# Designing a minibinder against a DUF5611 protein

The target was a DUF5611 domain-containing protein from Methanomicrobiales.

Target sequence: MQEYPIKRGLTKDLETRAVSELKNCFGVAPEKTGKGYRIAFGALKRLDVIIGAGGKTVTIDTESDLSATDVVIIDTNKRFRKFLDAVTGFSTKERVKRAKSAAEG

Starting binder: LKELINEFLDILEFWMPFLIPREELRKKRKEIVEFLSKEPELVKIIKKVVKTYNENADDEEGENIIDKEALKVQREIIKEFFQ

In silico complex, binder last:
């Protein structure tokens, strides 16, 4: 389970954006859960998306299929990165950079 | 060499975050660095990933290279430490 910060300016519509981006990136309609939204796709047996208070964070919880082929894993991972980029407003490279700065501080 | 491997693992935590959970990768970090440092074929792949990440991560061809090569290393880590 990992919590991702949302870029300032993108917090207002987080829930609507998360639902639309799950459909857009993975091509599947999410199920509403008690605390968020759930899909299964490719190498992800389960992807749960939990909306943080005030739209300031999104929490991701996954269950992965490690027996999936390399092609399936790579495709799933590309879609997952696109989803996180679109929902958070930060690229994967920006998320790495922010994490390195916090660890050094 | 260990500095390079640590940079690769930093990238991996965010590039493929669902195969090896961040907490598990961090728990075994020292052991993983030692293992990888003794695998010359994996070190070659790690150099390619880090170079591509720093130079080409923003285009689709660079992303494909990183995905393919990082997965090879990640599968070896999983075999050694997680299965």
């Amino acid at each position: 389970m990992q919590e991702y910060p949302i870029k300032r300016g993108l917090t207002k519509d987080l829930e609507t954006r998360a639902v639309s981006e799950l459909k857009n990136c993975f091509g599947v309609a999410p199920e509403k859960t008690g605390k968020g939204y759930r899909i299964a796709f490719g190498a992800l047996k389960r992807l749960d998306v939990i909306i943080g208070a005030g739209g300031k964070t999104v929490t991701i919880d996954t269950e992965s299929d490690l027996s999936a082929t390399d092609v399936v894993i790579i495709d799933t991972n590309k879609r997952f990165r696109k989803f996180l980029d679109a929902v958070t407003g930060f690229s994967t490279k920006e998320r790495v950079k922010r994490a390195k700065s916090a660890a050094e501080g | 060499l260990k500095e390079l491997i640590n940079e690769f693992l930093d990238i991996l935590e965010f590039w493929m975050p669902f195969l090896i959970p961040r907490e598990e990768l961090r728990k075994k970090r020292k052991e993983i660095v030692e293992f990888l440092s003794k695998e010359p074929e994996l070190v070659k792949i790690i150099k390619k990933v880090v170079k591509t990440y720093n130079e080409n991560a923003d285009d689709e061809e660079g992303e494909n290279i990183i995905d393919k090569e990082a997965l090879k290393v990640q599968r070896e880590i999983i075999k050694e430490f997680f299965q």

Every structure and binding outcome here was computed, not measured.

## The first helix and the following loop

The first variant combined F14->E, M16->S and D59->S. The binder's F14 had rested on target R95, V96 and A99, and M16 on target N77, while D59 had no steady partner. Scoring suggested better binding, making this the parent for further mutations. E14 formed a salt bridge with R95 and S16 hydrogen-bonded to N77, plausibly suiting those polar partners better.

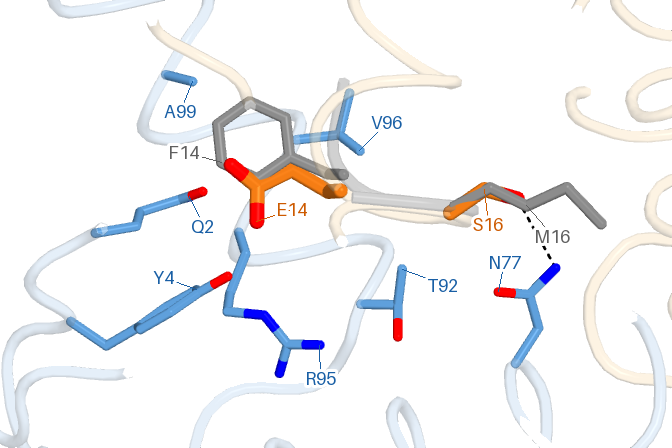
F14->E and M16->S near target N77, R95 and V96, with old side chains gray, new ones orange and target residues blue. Here and below, any dashes link polar atoms that lie close in one sampled model; a bond that most other predictions lack is treated as absent in the text.

W15->Q, R22->Q and D67->K changed residues touching target R81 and T92, Q2, and I74 and R81, respectively. The predicted complex was far looser than the parent's. Q15 lost the tryptophan's packing, and K67 replaced a salt bridge to R81 with a probably repulsive positive charge.

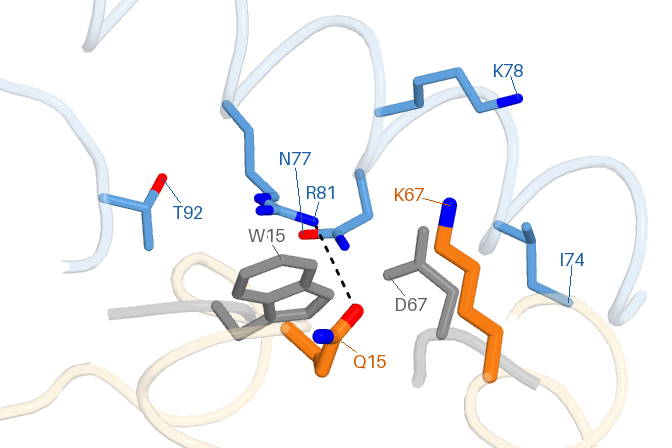
D67->K and W15->Q near target I74, R81 and T92.

Next came F18->I and A70->M. The binder's loop residue F18 had lain against target A43, L44, T62, T76, N77 and F80; A70 had no lasting contact. This variant was predicted to outperform the parent, and replaced it. I18 kept most of that packing and a backbone hydrogen bond to target S64, while M70 found no partner. A smaller side chain may have fitted more comfortably.

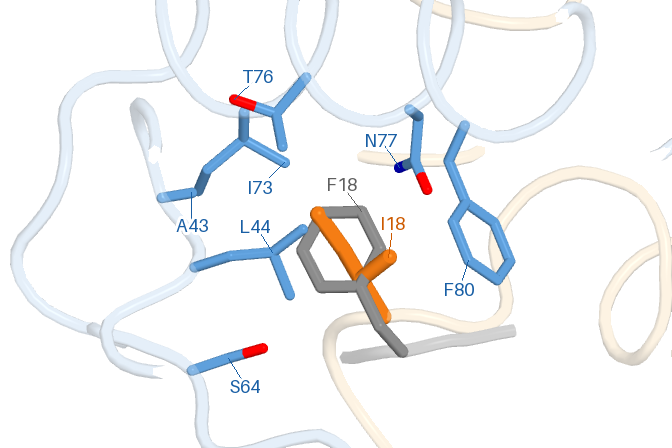
F18->I near target L44, S64 and F80.

S16->M and I18->F restored the starting residues facing target N77 and F80, while Y53->F altered a third-helix contact with target K93. The calculations pointed to poorer binding. M16 and F18 added packing, but F53, lacking a hydroxyl, lost a possibly valuable hydrogen bond to K93's backbone.

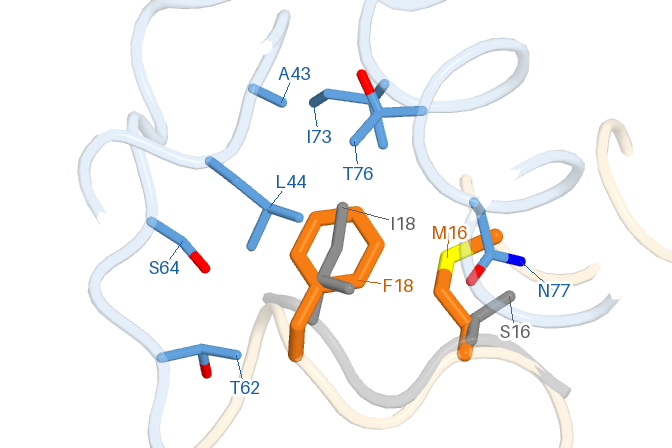
I18->F and S16->M near target L44, T62 and N77.

E14->Y, W15->M and N64->Q replaced partners of target R95, R81 and K78, respectively. The modelled complex was much looser. M15 kept the tryptophan's contacts, but Y14 gave up the salt bridge and Q64 the hydrogen bond to K78. Aromatic packing may have been a poor substitute for charge pairing.

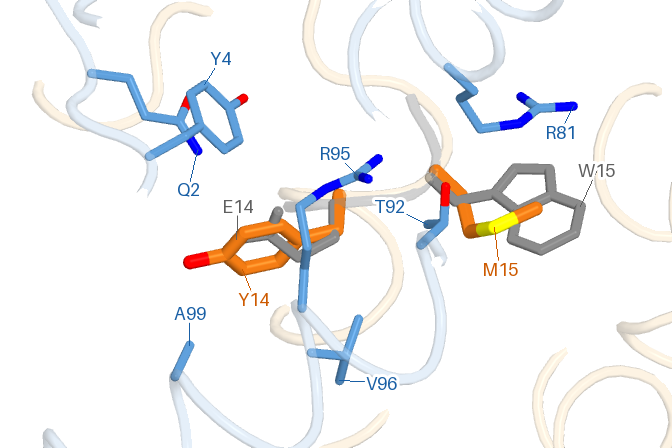
E14->Y and W15->M near target R81, T92 and R95.

W15->F, P17->A and I18->F reworked the stretch lying on target R81, F80 and L44. The parent was expected to remain the better binder. All three positions kept their partners and F18 gained more, so the contacts explained little, although binder Y53 lost its hydrogen bond to target K93.

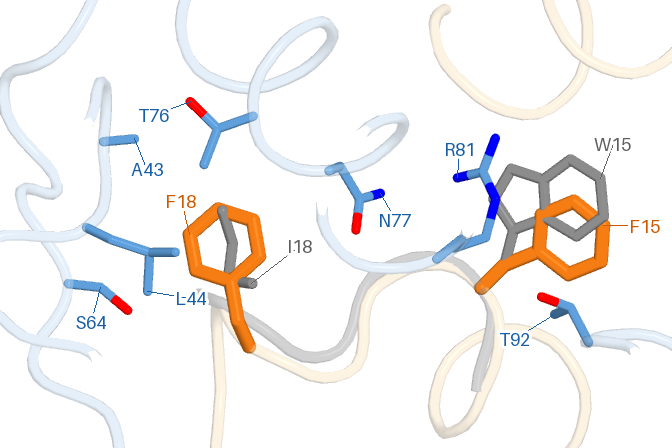
I18->F and W15->F near target L44, R81 and T92.

## Around the target helix bearing K93 and R95

E14->F and I18->F changed residues on target R95 and L44, alongside N56->Y at a position without steady contact. Scoring indicated weaker binding. Y56 found no partner, and F14 packed against R95 without a salt bridge. The missing charge or the bulk of F18 may have been responsible.

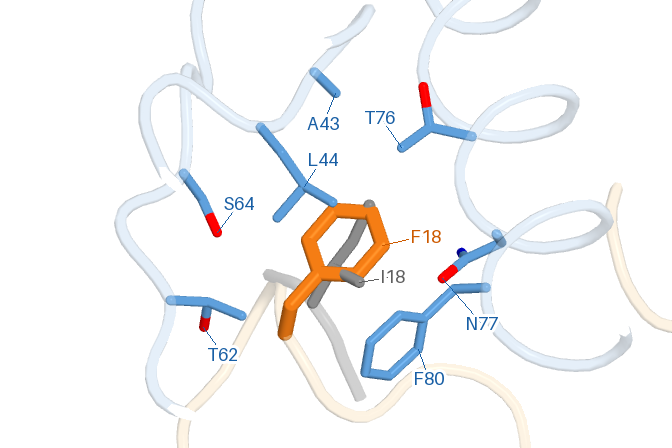
I18->F near target L44, T62 and F80.

D10->N and Y53->R altered the residues resting on target K100 and K93. The complex was predicted to be far looser. N10 only grazed K100, and R53 lost the backbone hydrogen bond to K93. Binder D58 gained a salt bridge there, but removing an acid and adding a base probably suited these lysines poorly.

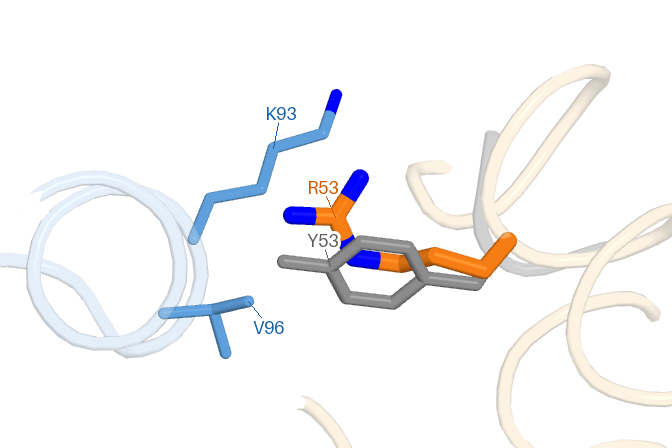
Y53->R near target K93 and V96.

## The surface around target N77 and F80

S16->F and A57->D changed residues that had brushed target N77 and K93, while D67->Y replaced a fourth-helix acid paired with target R81. Predictions left the parent as the better binder. F16 spread over target I73, I74 and N77, but Y67 offered R81 a hydrogen bond in place of a salt bridge, perhaps a costly trade.

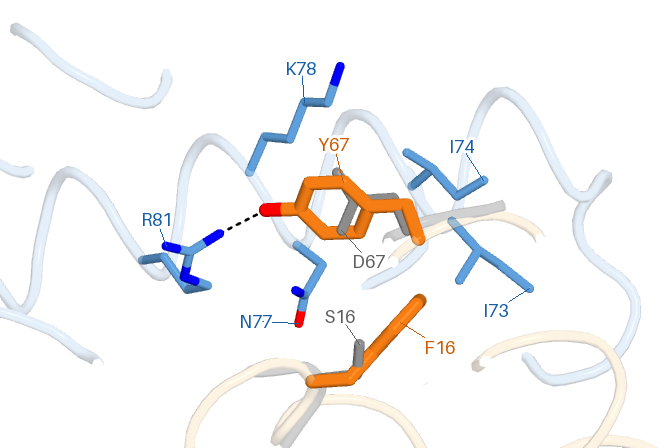
D67->Y and S16->F near target I74, N77 and R81.

S16->M and I18->M put methionines where the binder had skimmed target N77 and packed against L44 and F80. Computed binding was about unchanged, so the parent stayed. M16 leaned on N77, and flexible M18 kept isoleucine's contacts while adding target I73, apparently an equivalent fit.

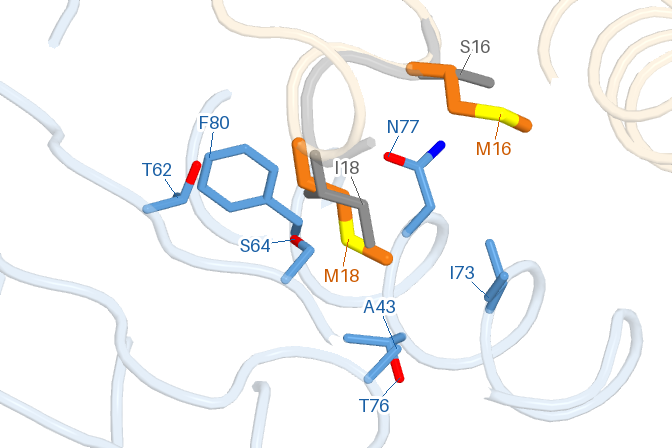
I18->M and S16->M near target I73, N77 and F80.

I18->L varied the same contact with target L44 and F80, and N64->E replaced a hydrogen-bond partner of target K78. The modelled complex was about as tight as the parent's, and neither mutation was kept. L18 reproduced isoleucine's contacts, while E64 made no steady ones, suggesting that the K78 bond was dispensable.

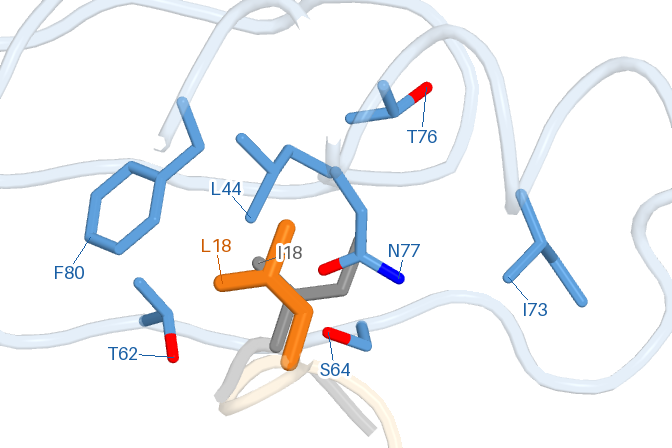
I18->L near target L44, T76 and F80.

P17->Y and I18->K changed both loop residues on target F80, and K68->R one that had grazed target I74. The parent was predicted to bind far better. Y17 took over the surface I18 had covered, K18 turned to target Q2, and R68 stayed peripheral. The cost of burying lysine's charge may have rearranged the loop; binder E14 also lost its salt bridge.

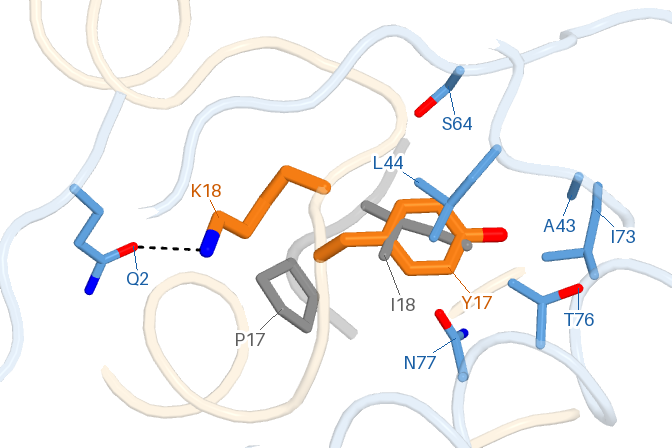
I18->K and P17->Y near target Q2, L44 and N77.

## The target's strands and neighboring helices

E14->F, W15->F and R22->N replaced residues contacting target R95, R81 and Q2, respectively. Scoring suggested poorer binding. F14 reached target Y4, F15 kept the tryptophan's partners and N22 hydrogen-bonded to Q2. Losing the R95 salt bridge was again a plausible cause.

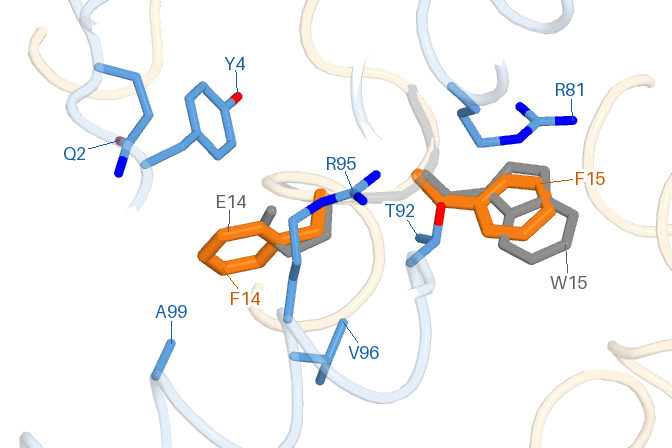
E14->F and W15->F near target Y4, R81 and R95.

S16->Y, I18->N and E23->F came together. The binder's S16 and E23 had only skimmed target N77 and M1, while I18 sat against L44 and F80. The predicted complex was tighter, and this variant became the parent. Y16 packed against N77, and F23 had no steady partner. N18 stayed on L44 and F80 and hydrogen-bonded to target T62, suggesting that a compact amide suited this partly polar site.

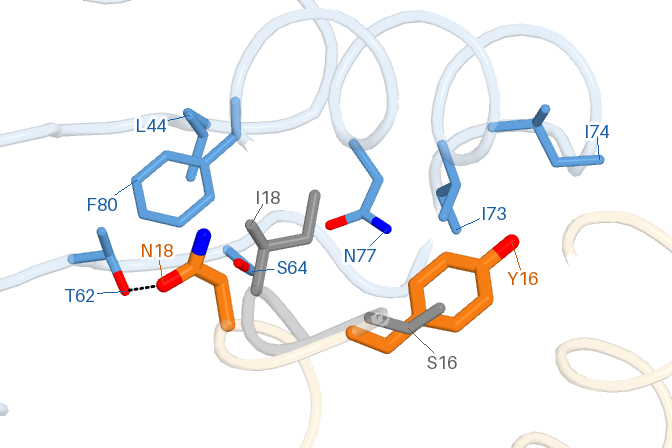
I18->N and S16->Y near target T62, N77 and F80.

E14->F, P17->S and Y53->F altered partners of target R95, F80 and K93, respectively. The parent was expected to be much the stronger binder. The R95 salt bridge and the tyrosine's hydrogen bond vanished, S17 hardly reached F80, and binder N18 let go of target T62. Without proline's rigidity, the loop may also have lost its shape.

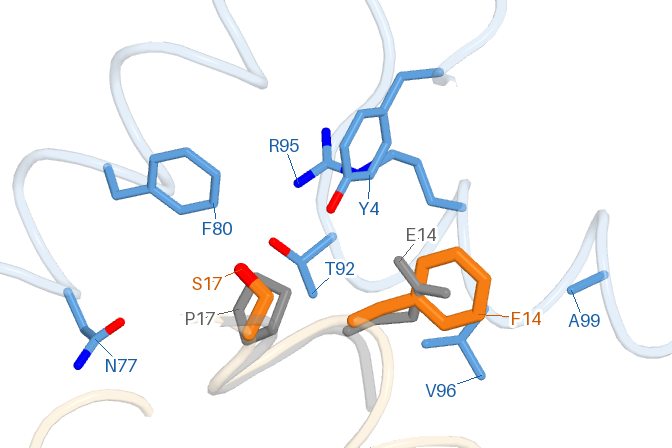
E14->F and P17->S near target F80, R95 and V96.

E7->D, W15->Y and N18->F changed residues that had brushed target K100, rested on R81 and T92, and hydrogen-bonded to T62, respectively. The calculations indicated far poorer binding. D7 gained a salt bridge to K100 and Y15 kept the tryptophan's contacts. However, F18 lost the T62 hydrogen bond and binder D67 its salt bridge to target K78, which perhaps outweighed the gains.

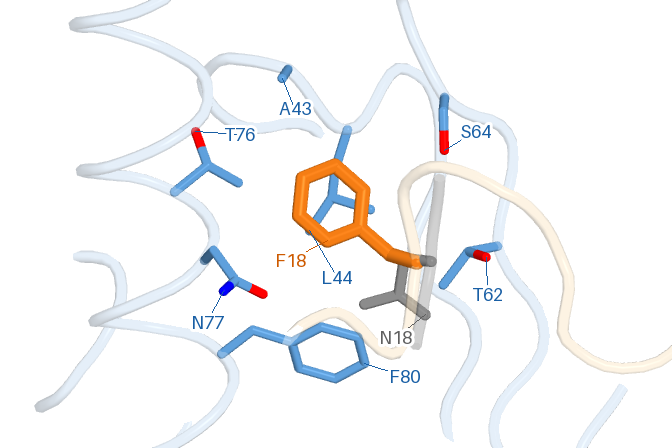
N18->F near target L44, T62 and F80.

## What this target wants from a binder

The best design carried F14->E, M16->Y, F18->N, E23->F, D59->S and A70->M relative to the start. It was predicted to bind far better than the starting binder, with a confidently modelled interface.

Final binder: LKELINEFLDILEEWYPNLIPRFELRKKRKEIVEFLSKEPELVKIIKKVVKTYNENADSEEGENIIDKEMLKVQREIIKEFFQ

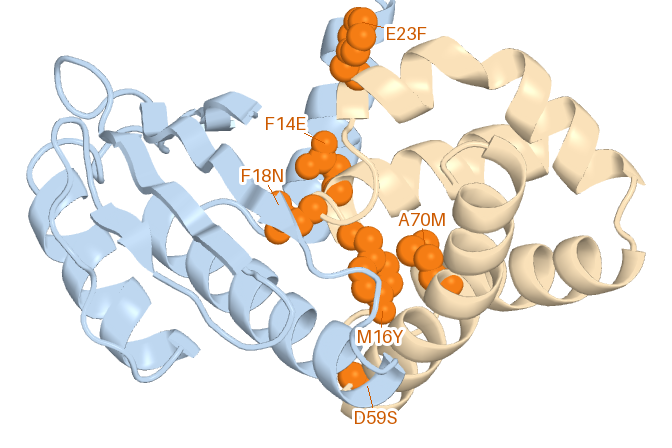
The final complex, with the target pale blue, the binder pale orange and side chains that differ from the start as orange spheres.

No mutation was tried alone, so each position's preference is an inference. The predictions favor acids facing the target's basic residues: binder E14 against target R95, and E63 and D67 against target K78 and R81. They also favor tryptophan at binder position 15, lying on target R81 and T92, and tyrosine at 53, bonding to the backbone of target K93.

In the binder's loop, they favor proline at 17 against target F80 and a neutral, nonaromatic residue at 18. Isoleucine, leucine and methionine looked comparable there, while the best design used asparagine to bond with target T62. Position 16 tolerated several sizes against target N77, with tyrosine in the best design. Binder L19, L71 and R75 covered the region around target L66, D70 and I73, but were never varied.

The predictions disfavor variants with aromatics at binder positions 14 or 18, positive charges at 18, 53 or 67, or replacements for W15 and P17, even when those variants add packing.